Substitutions in a minibinder against a putative pterin-4-alpha-carbinolamine dehydratase

The target is a putative pterin-4-alpha-carbinolamine dehydratase from Gammaproteobacteria. The site considered here is a mostly helical surface, with a few residues supplied by loops.

Target sequence: MTDLADRKCKNCEKDAIALNQNEIKSFLNSVNAEWQLVENGKSIKRAFKFPVYSRTIAFVNAVAWIATEEAHHPEMTIGYNYCEVSYSTHSINALTENDFICAAKIDLLVN

Starting sequence of the 66-residue minibinder: MDEKERFEELIELFKKYQRELNDDGNEGLLIIAETILEDADDEDIDDFEWLLERIIRLMERRLRRN

Predicted starting complex, target first:
């Protein structure tokens, strides 16, 4: 679990397997504590705050880069000084390992 | 070193690693970075330099595992 950010998202979203509660709990311990389980356990979400718009947009572009590299894309809500990133595996309306791999990579952008 | 020169060096390093990762489809960040280099104030360069350094670290982690 310590190397979650080093993993590659799996390219099998149509055949994706939903994580069970124990797996979700374990993965949540491997990402930043600010990631919150939401939508009855079907999504994770973290809000990121920045001092200025240009820093916010730089972060947004870095997240977009990660999402494109992994072929696994978040929903983002972007304001002047914040970005809220939400991950779920939409094809199965549940969480998969890919959601947490991407969360871990995003954590490294701000550490 | 001039801040603009440092940013140019990071862009070239990003290009190098993108080729080594063989990911031609992920060019959006490069287009933005080159636009920033051409037109932006020093503040915008600093913010995108911060970004590029972190992306380069992620690329290096992936290359070490391959």
């Amino acid at each position: 679990m310590t190397d979650l950010a080093d993993r590659k998202c799996k390219n099998c979203e149509k055949d994706a397997i939903a994580l069970n509660q124990n797996e979700i709990k374990s993965f949540l311990n491997s990402v930043n504590a600010e990631w919150q389980l939401v939508e009855n356990g079907k999504s994770i979400k973290r809000a990121f705050k920045f001092p200025v718009y240009s820093r916010t947009i730089a972060f947004v572009n870095a997240v977009a880069w990660i999402a494109t590299e992994e072929a696994h894309h978040p929903e983002m809500t972007i304001g002047y000084n914040y970005c809220e990133v939400s991950y779920s595996t939409h094809s199965i309306n549940a969480l998969t390992e890919n959601d947490f791999i991407c969360a871990a990579k995003i954590d490294l952008l701000v550490n | 070193m001039d801040e603009k020169e440092r940013f140019e060096e990071l862009i070239e390093l990003f290009k190098k690693y993108q080729r080594e990762l063989n990911d031609d489809g992920n060019e959006g960040l490069l287009i933005i970075a080159e636009t920033i280099l051409e037109d932006a104030d020093d503040e915008d360069i600093d913010d995108f330099e911060w970004l590029l350094e972190r992306i380069i670290r992620l690329m290096e982690r992936r290359l070490r595992r391959n």

All structures and effects on binding are computed estimates, and none has been tested by experiment. Each step makes one or more substitutions in the parent sequence, meaning the best binder design up to that point.

1. Arg62Leu changes helix 3 of the starting design, which has no reliable pose from which to read the arginine's contacts. Introducing it gives a predicted improvement in binding, and the variant becomes the parent sequence. Leu62 only grazes target Ala5, Trp65 and Lys105, so its contacts explain little. Removing a positive charge near target Lys105 may relieve repulsion.

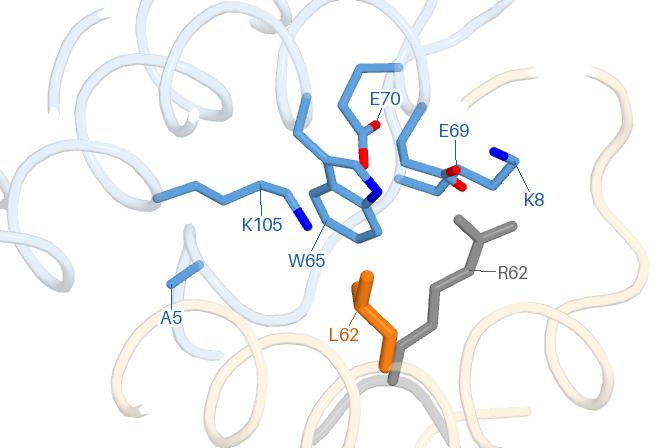
Arg62Leu, with the old side chain in gray, the new one in orange, and target Ala5, Lys8, Trp65, Glu69, Glu70 and Lys105 in blue. The close-ups each come from a single predicted structure, whose polar contacts are dashed; the description keeps to bonds found in a majority of the models.

2. Leu58Arg replaces a helix 3 leucine that rests against target Ile66 and Lys105. The main finding is that it weakens the modeled interaction with the target. The variant cannot be placed with confidence, probably because a positive side chain is a poor partner for an isoleucine and a lysine. Leu58 is kept.

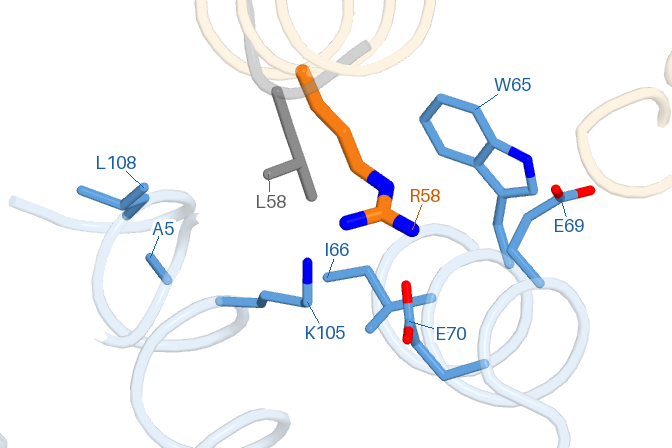
Leu58Arg with target Ala5, Trp65, Ile66, Glu69, Glu70, Lys105 and Leu108.

3. Arg54His alters a helix 3 arginine that lies against target Leu109. Its effect on predicted binding, judged against the parent sequence, is a reduction. No dependable pose remains. Histidine may lack the reach of arginine, whose long aliphatic stem can cover a leucine while its charge stays exposed. Arg54 stays.

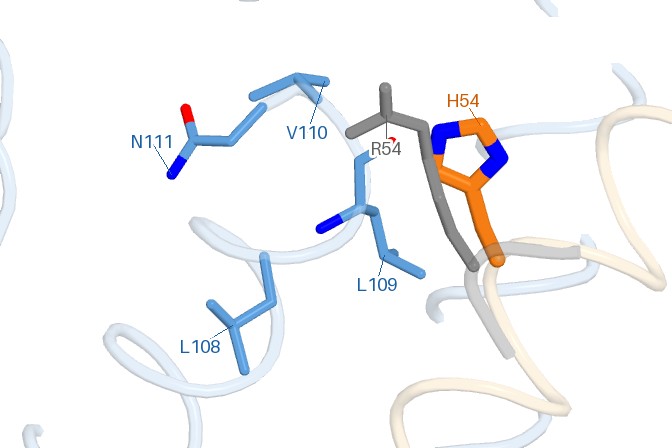
Arg54His with target Leu108, Leu109, Val110 and Asn111.

4. Asp47Ser replaces a helix 3 aspartate that sits against target Ser54 and Arg55, hydrogen bonding to the former and forming a salt bridge with the latter. Relative to the parent sequence, it strengthens the computed association and is carried forward. Ser47 keeps the packing and the bond to target Ser54, and trades the salt bridge for a hydrogen bond to the backbone of target Arg55. Binder Glu43 now reaches target Val52 and Ser54, while binder Trp50 leaves target Val110. The smaller side chain may let this end of the helix sit closer.

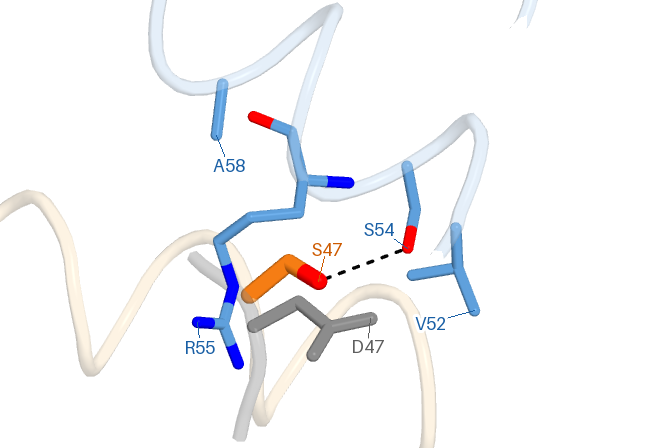
Asp47Ser with target Val52, Ser54, Arg55 and Ala58.

5. Ile32Val in helix 2 comes with Leu51Glu and Leu58Val in helix 3. In the parent sequence, Ile32 meets target Asn61, Leu51 covers target Ala58, Phe59 and Ala62, and Leu58 meets target Ile66 and Lys105. For this variant, predicted affinity falls sharply, and none of the substitutions is kept. Val32 scarcely reaches its partner, and Val58 shifts to target Leu108. Glu51 forms a salt bridge with target Arg55 but gives up Phe59 and Ala62, and binder Ser47 loses its backbone bond. Placing a charge on a nonpolar patch is a plausible cost, although the substitutions cannot be separated.

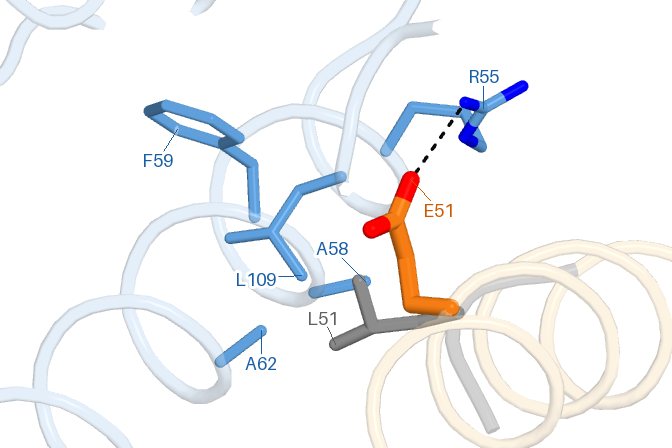
Leu51Glu with target Arg55, Ala58, Phe59, Ala62 and Leu109.

6. Asn26Ser shortens a loop residue that lies on target Trp65 and Thr68 and hydrogen bonds to target Glu69 and the Trp65 backbone. Introducing it brings a large decline in predicted binding. The model no longer finds a reliable pose, which suggests that serine cannot bridge the partners that the longer amide holds together. Asn26 is retained.

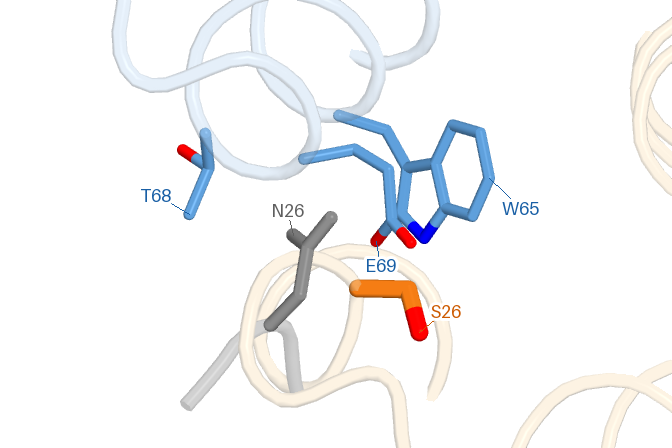
Asn26Ser, superimposed on the pose of the parent sequence, with target Trp65, Thr68 and Glu69.

7. Gly25Ala adds a methyl group to a loop residue that brushes target Thr68. The finding here is that it leaves the predicted interaction essentially unchanged. Ala25 makes no persistent contact with the target, so the methyl group appears to add little, and binder Phe48 loses touch with target Ile57. The parent sequence keeps glycine.

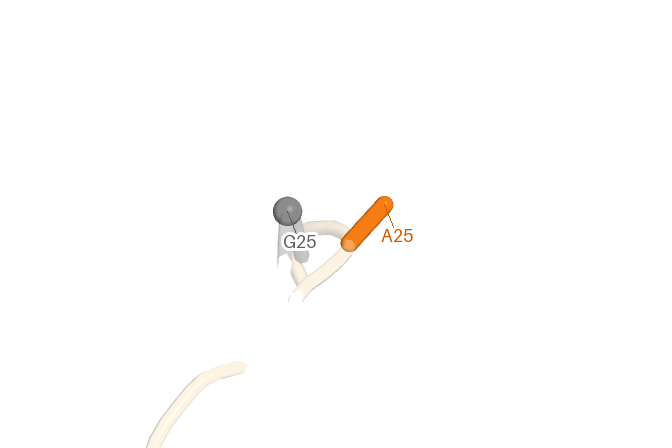
Gly25Ala, with no target residue near enough to be drawn.

8. Leu51Ile exchanges the helix 3 leucine over target Ala58, Phe59 and Ala62 for its isomer. The predicted effect on binding, judged against the parent sequence, is a large improvement, and the substitution is adopted. Ile51 keeps those partners and adds target Leu109, while binder Trp50 gains contact with target Phe50. Branching nearer the backbone seems to fit this patch better while preserving its nonpolar character.

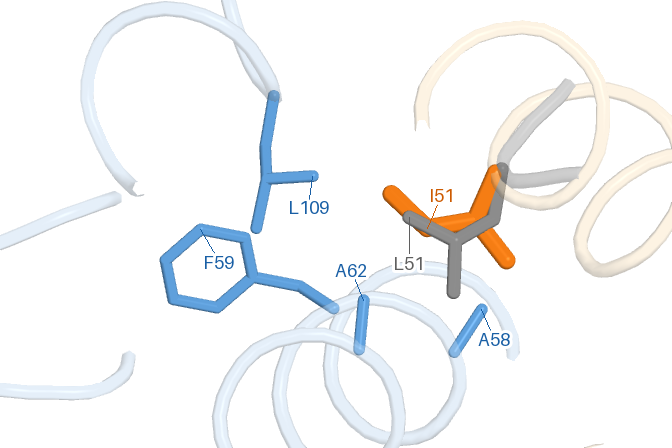
Leu51Ile with target Ala58, Phe59, Ala62 and Leu109.

9. Phe48Leu removes a helix 3 aromatic ring that rests on target Ile57 and Ala58. Relative to the parent sequence, it greatly weakens the modeled association. Leu48 only skims target Ala58, and binder Gln18 loses its contacts with target Trp65 and Glu69. Hydrophobicity alone appears insufficient here without the reach and flat face of a ring. Phe48 is kept.

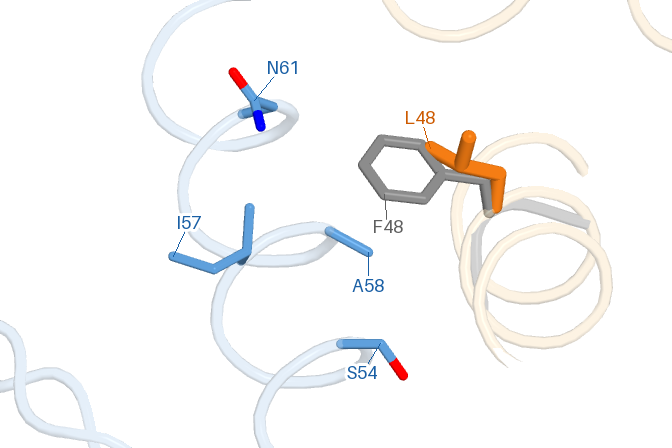
Phe48Leu with target Ser54, Ile57, Ala58 and Asn61.

10. Asp23Ser, Asp44Glu and Arg65Ala are made together. Loop residue Asp23 has no lasting target contact, while in helix 3 Asp44 grazes target Ser54 and Arg65 lies against target Asp6. For this variant, predicted affinity rises, and all three substitutions enter the parent sequence. Ser23 hydrogen bonds to target Glu69, Glu44 and Ala65 keep the earlier contacts, and binder Gln18 lets go of target Trp65 and Glu69. Replacing an acid with a hydrogen bond donor near a glutamate could account for the gain, but no variant isolates it.

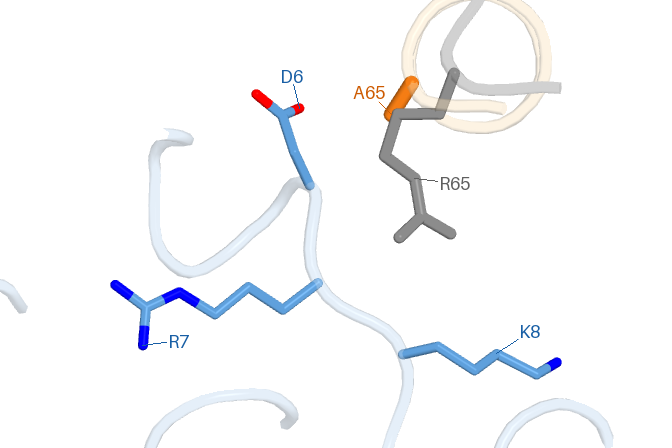
Arg65Ala with target Asp6, Arg7 and Lys8.

11. Ile55Met replaces a helix 3 isoleucine set against target Ala62, Trp65 and Leu109. Introducing it produces a decline in expected binding, so Ile55 stays. Met55 touches the same residues, but binder Asn26 loses its hydrogen bonds and binder Leu29 leaves target Trp65, although binder Gln18 gains a bond to that tryptophan. The longer side chain may unsettle its neighbors around the ring.

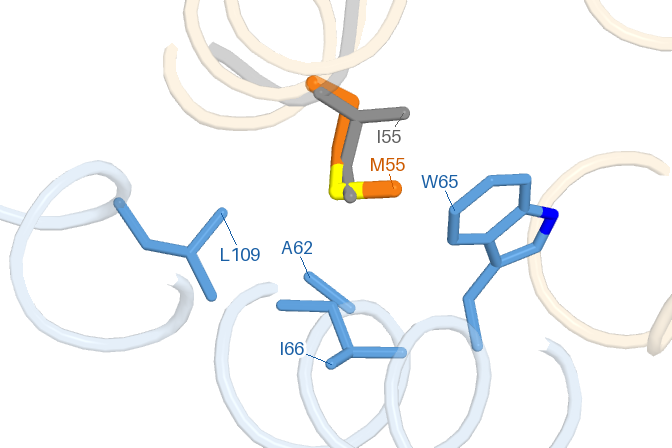
Ile55Met with target Ala62, Trp65, Ile66 and Leu109.

12. Phe48Tyr adds a hydroxyl to the helix 3 ring lying on target Ile57 and Ala58. The main observation is that it leaves the computed interaction about as it was. Tyr48 keeps target Ala58 and hydrogen bonds to target Asn61, but no longer covers Ile57. The new bond and the lost packing may roughly cancel. The substitution is not carried forward.

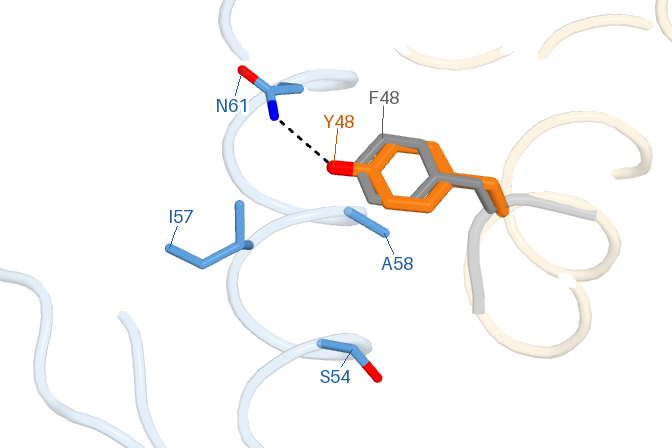
Phe48Tyr with target Ser54, Ile57, Ala58 and Asn61.

13. Leu13Lys in helix 1 is combined with Gly25Ala and Asn26Ser in the loop. Of the original residues, only Asn26 steadily engages the target, at Trp65, Thr68 and Glu69. The effect on modeled binding, judged against the parent sequence, is a reduction, and the set is dropped. Lys13 makes no stable contact, Ala25 rests on target Thr68 and Glu69, and Ser26 is left with hydrogen bonding to target Trp65. Binder Phe14 and Ile32 lose their packing, and binder Phe48 moves from target Ile57 to Asn61. Losing the amide probably contributes, as in step 6, but its share is uncertain.

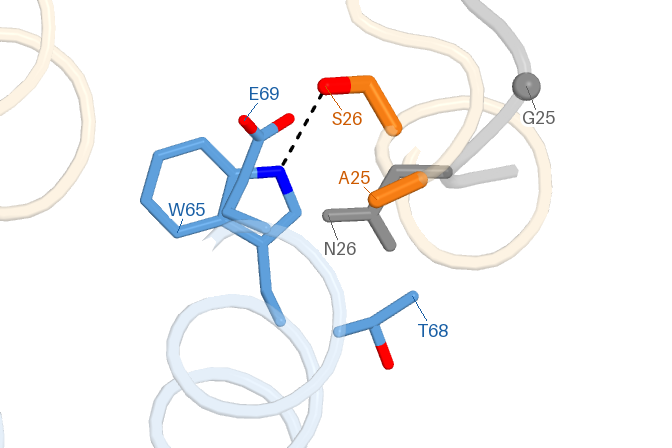
Asn26Ser and Gly25Ala with target Trp65, Thr68 and Glu69.

14. Ser47Glu replaces the helix 3 serine that hydrogen bonds to target Ser54 and the Arg55 backbone. Relative to the parent sequence, it severely weakens the predicted association, and Ser47 is retained. Glu47 still bonds to target Ser54 and forms a salt bridge with target Arg55, but the backbone bond disappears. Binder Asn26 loses its hydrogen bonds and binder Glu43 leaves target Val52, while binder Gln18, Leu21 and Leu29 gain contacts. Together with step 4, this suggests that a close fit matters more here than charge pairing.

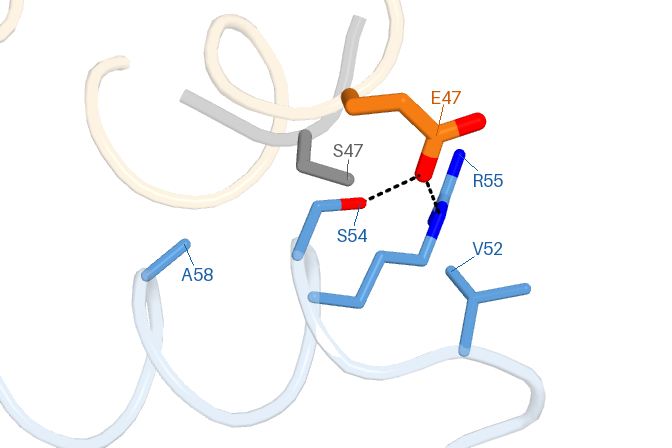
Ser47Glu with target Val52, Ser54, Arg55 and Ala58.

15. Gly25Ala recurs in a parent sequence that now carries the substitutions of steps 8 and 10, and whose loop glycine has no consistent target contact. For this variant, computed affinity falls, and Gly25 stays. Ala25 lightly touches target Thr68, and binder Gln18 gains a hydrogen bond to target Trp65. These contacts do not explain the decline or the difference from step 7.

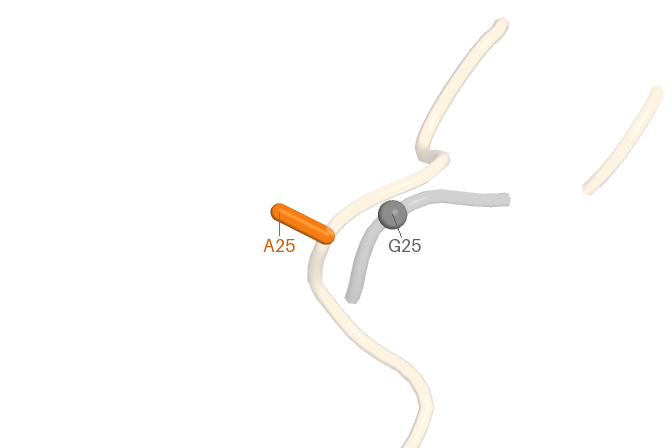
Gly25Ala, with no target residue close enough to appear.

16. Glu43Gln neutralizes a helix 3 glutamate that lies against target Val52 and Ser54 and hydrogen bonds to the latter. Introducing it gives no appreciable shift in predicted binding, so the parent sequence is unchanged. Gln43 keeps the hydrogen bond and the contact with target Val52, which suggests that the charge contributes little.

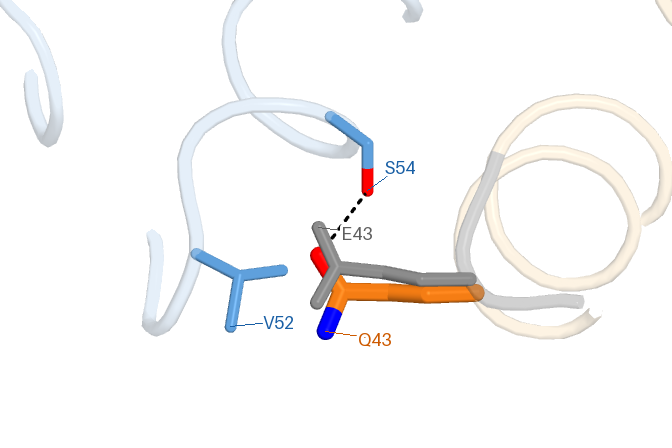
Glu43Gln with target Val52 and Ser54.

The best design overall is that of step 10, which carries Asp23Ser, Asp44Glu, Asp47Ser, Leu51Ile, Arg62Leu and Arg65Ala. It is predicted to bind far better than the starting design, and its interface is modeled with confidence.

Final sequence: MDEKERFEELIELFKKYQRELNSDGNEGLLIIAETILEDADDEEIDSFEWILERIIRLMERLLRAN

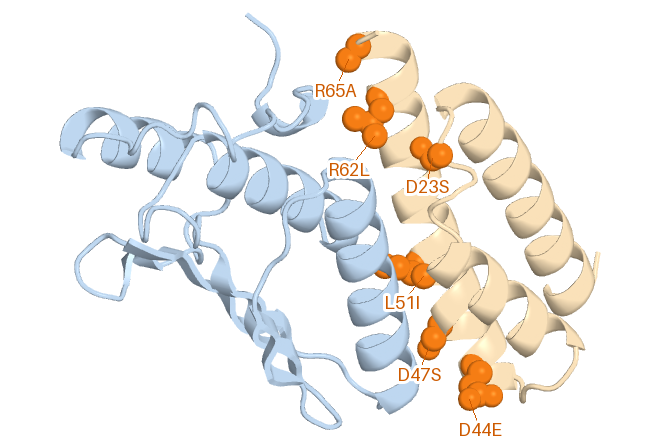
The whole final complex, with the target in pale blue, the binder in pale orange, and side chains that differ from the start as orange spheres.

The predictions favor a binder whose helix 3 presents a closely fitted nonpolar face. They prefer an aromatic ring at position 48 over target Ala58, isoleucine at 51 and 55 around target Ala62 and Leu109, and leucine at 58 against target Ile66. Alongside these, they favor a small hydrogen bonding serine at 47, a long arginine at 54, and leucine over arginine at 62. Salt bridges from binder Asp46 to target Arg55 and from binder Arg61 to target Asp3 and Asp6 flank this face, although no step tests them.

Around target Trp65, which binder Phe14, Leu29 and Met59 help to cover, the predictions favor asparagine at binder position 26, bonded to the tryptophan's backbone and to target Glu69. Glycine is the safer choice at 25, and serine at 23 may help. They tolerate glutamine at 43 and tyrosine at 48. They disfavor acids at 47 even when a salt bridge forms, arginine at 58, methionine at 55, shorter side chains at 26, 48 and 54, and possibly a charge at 51.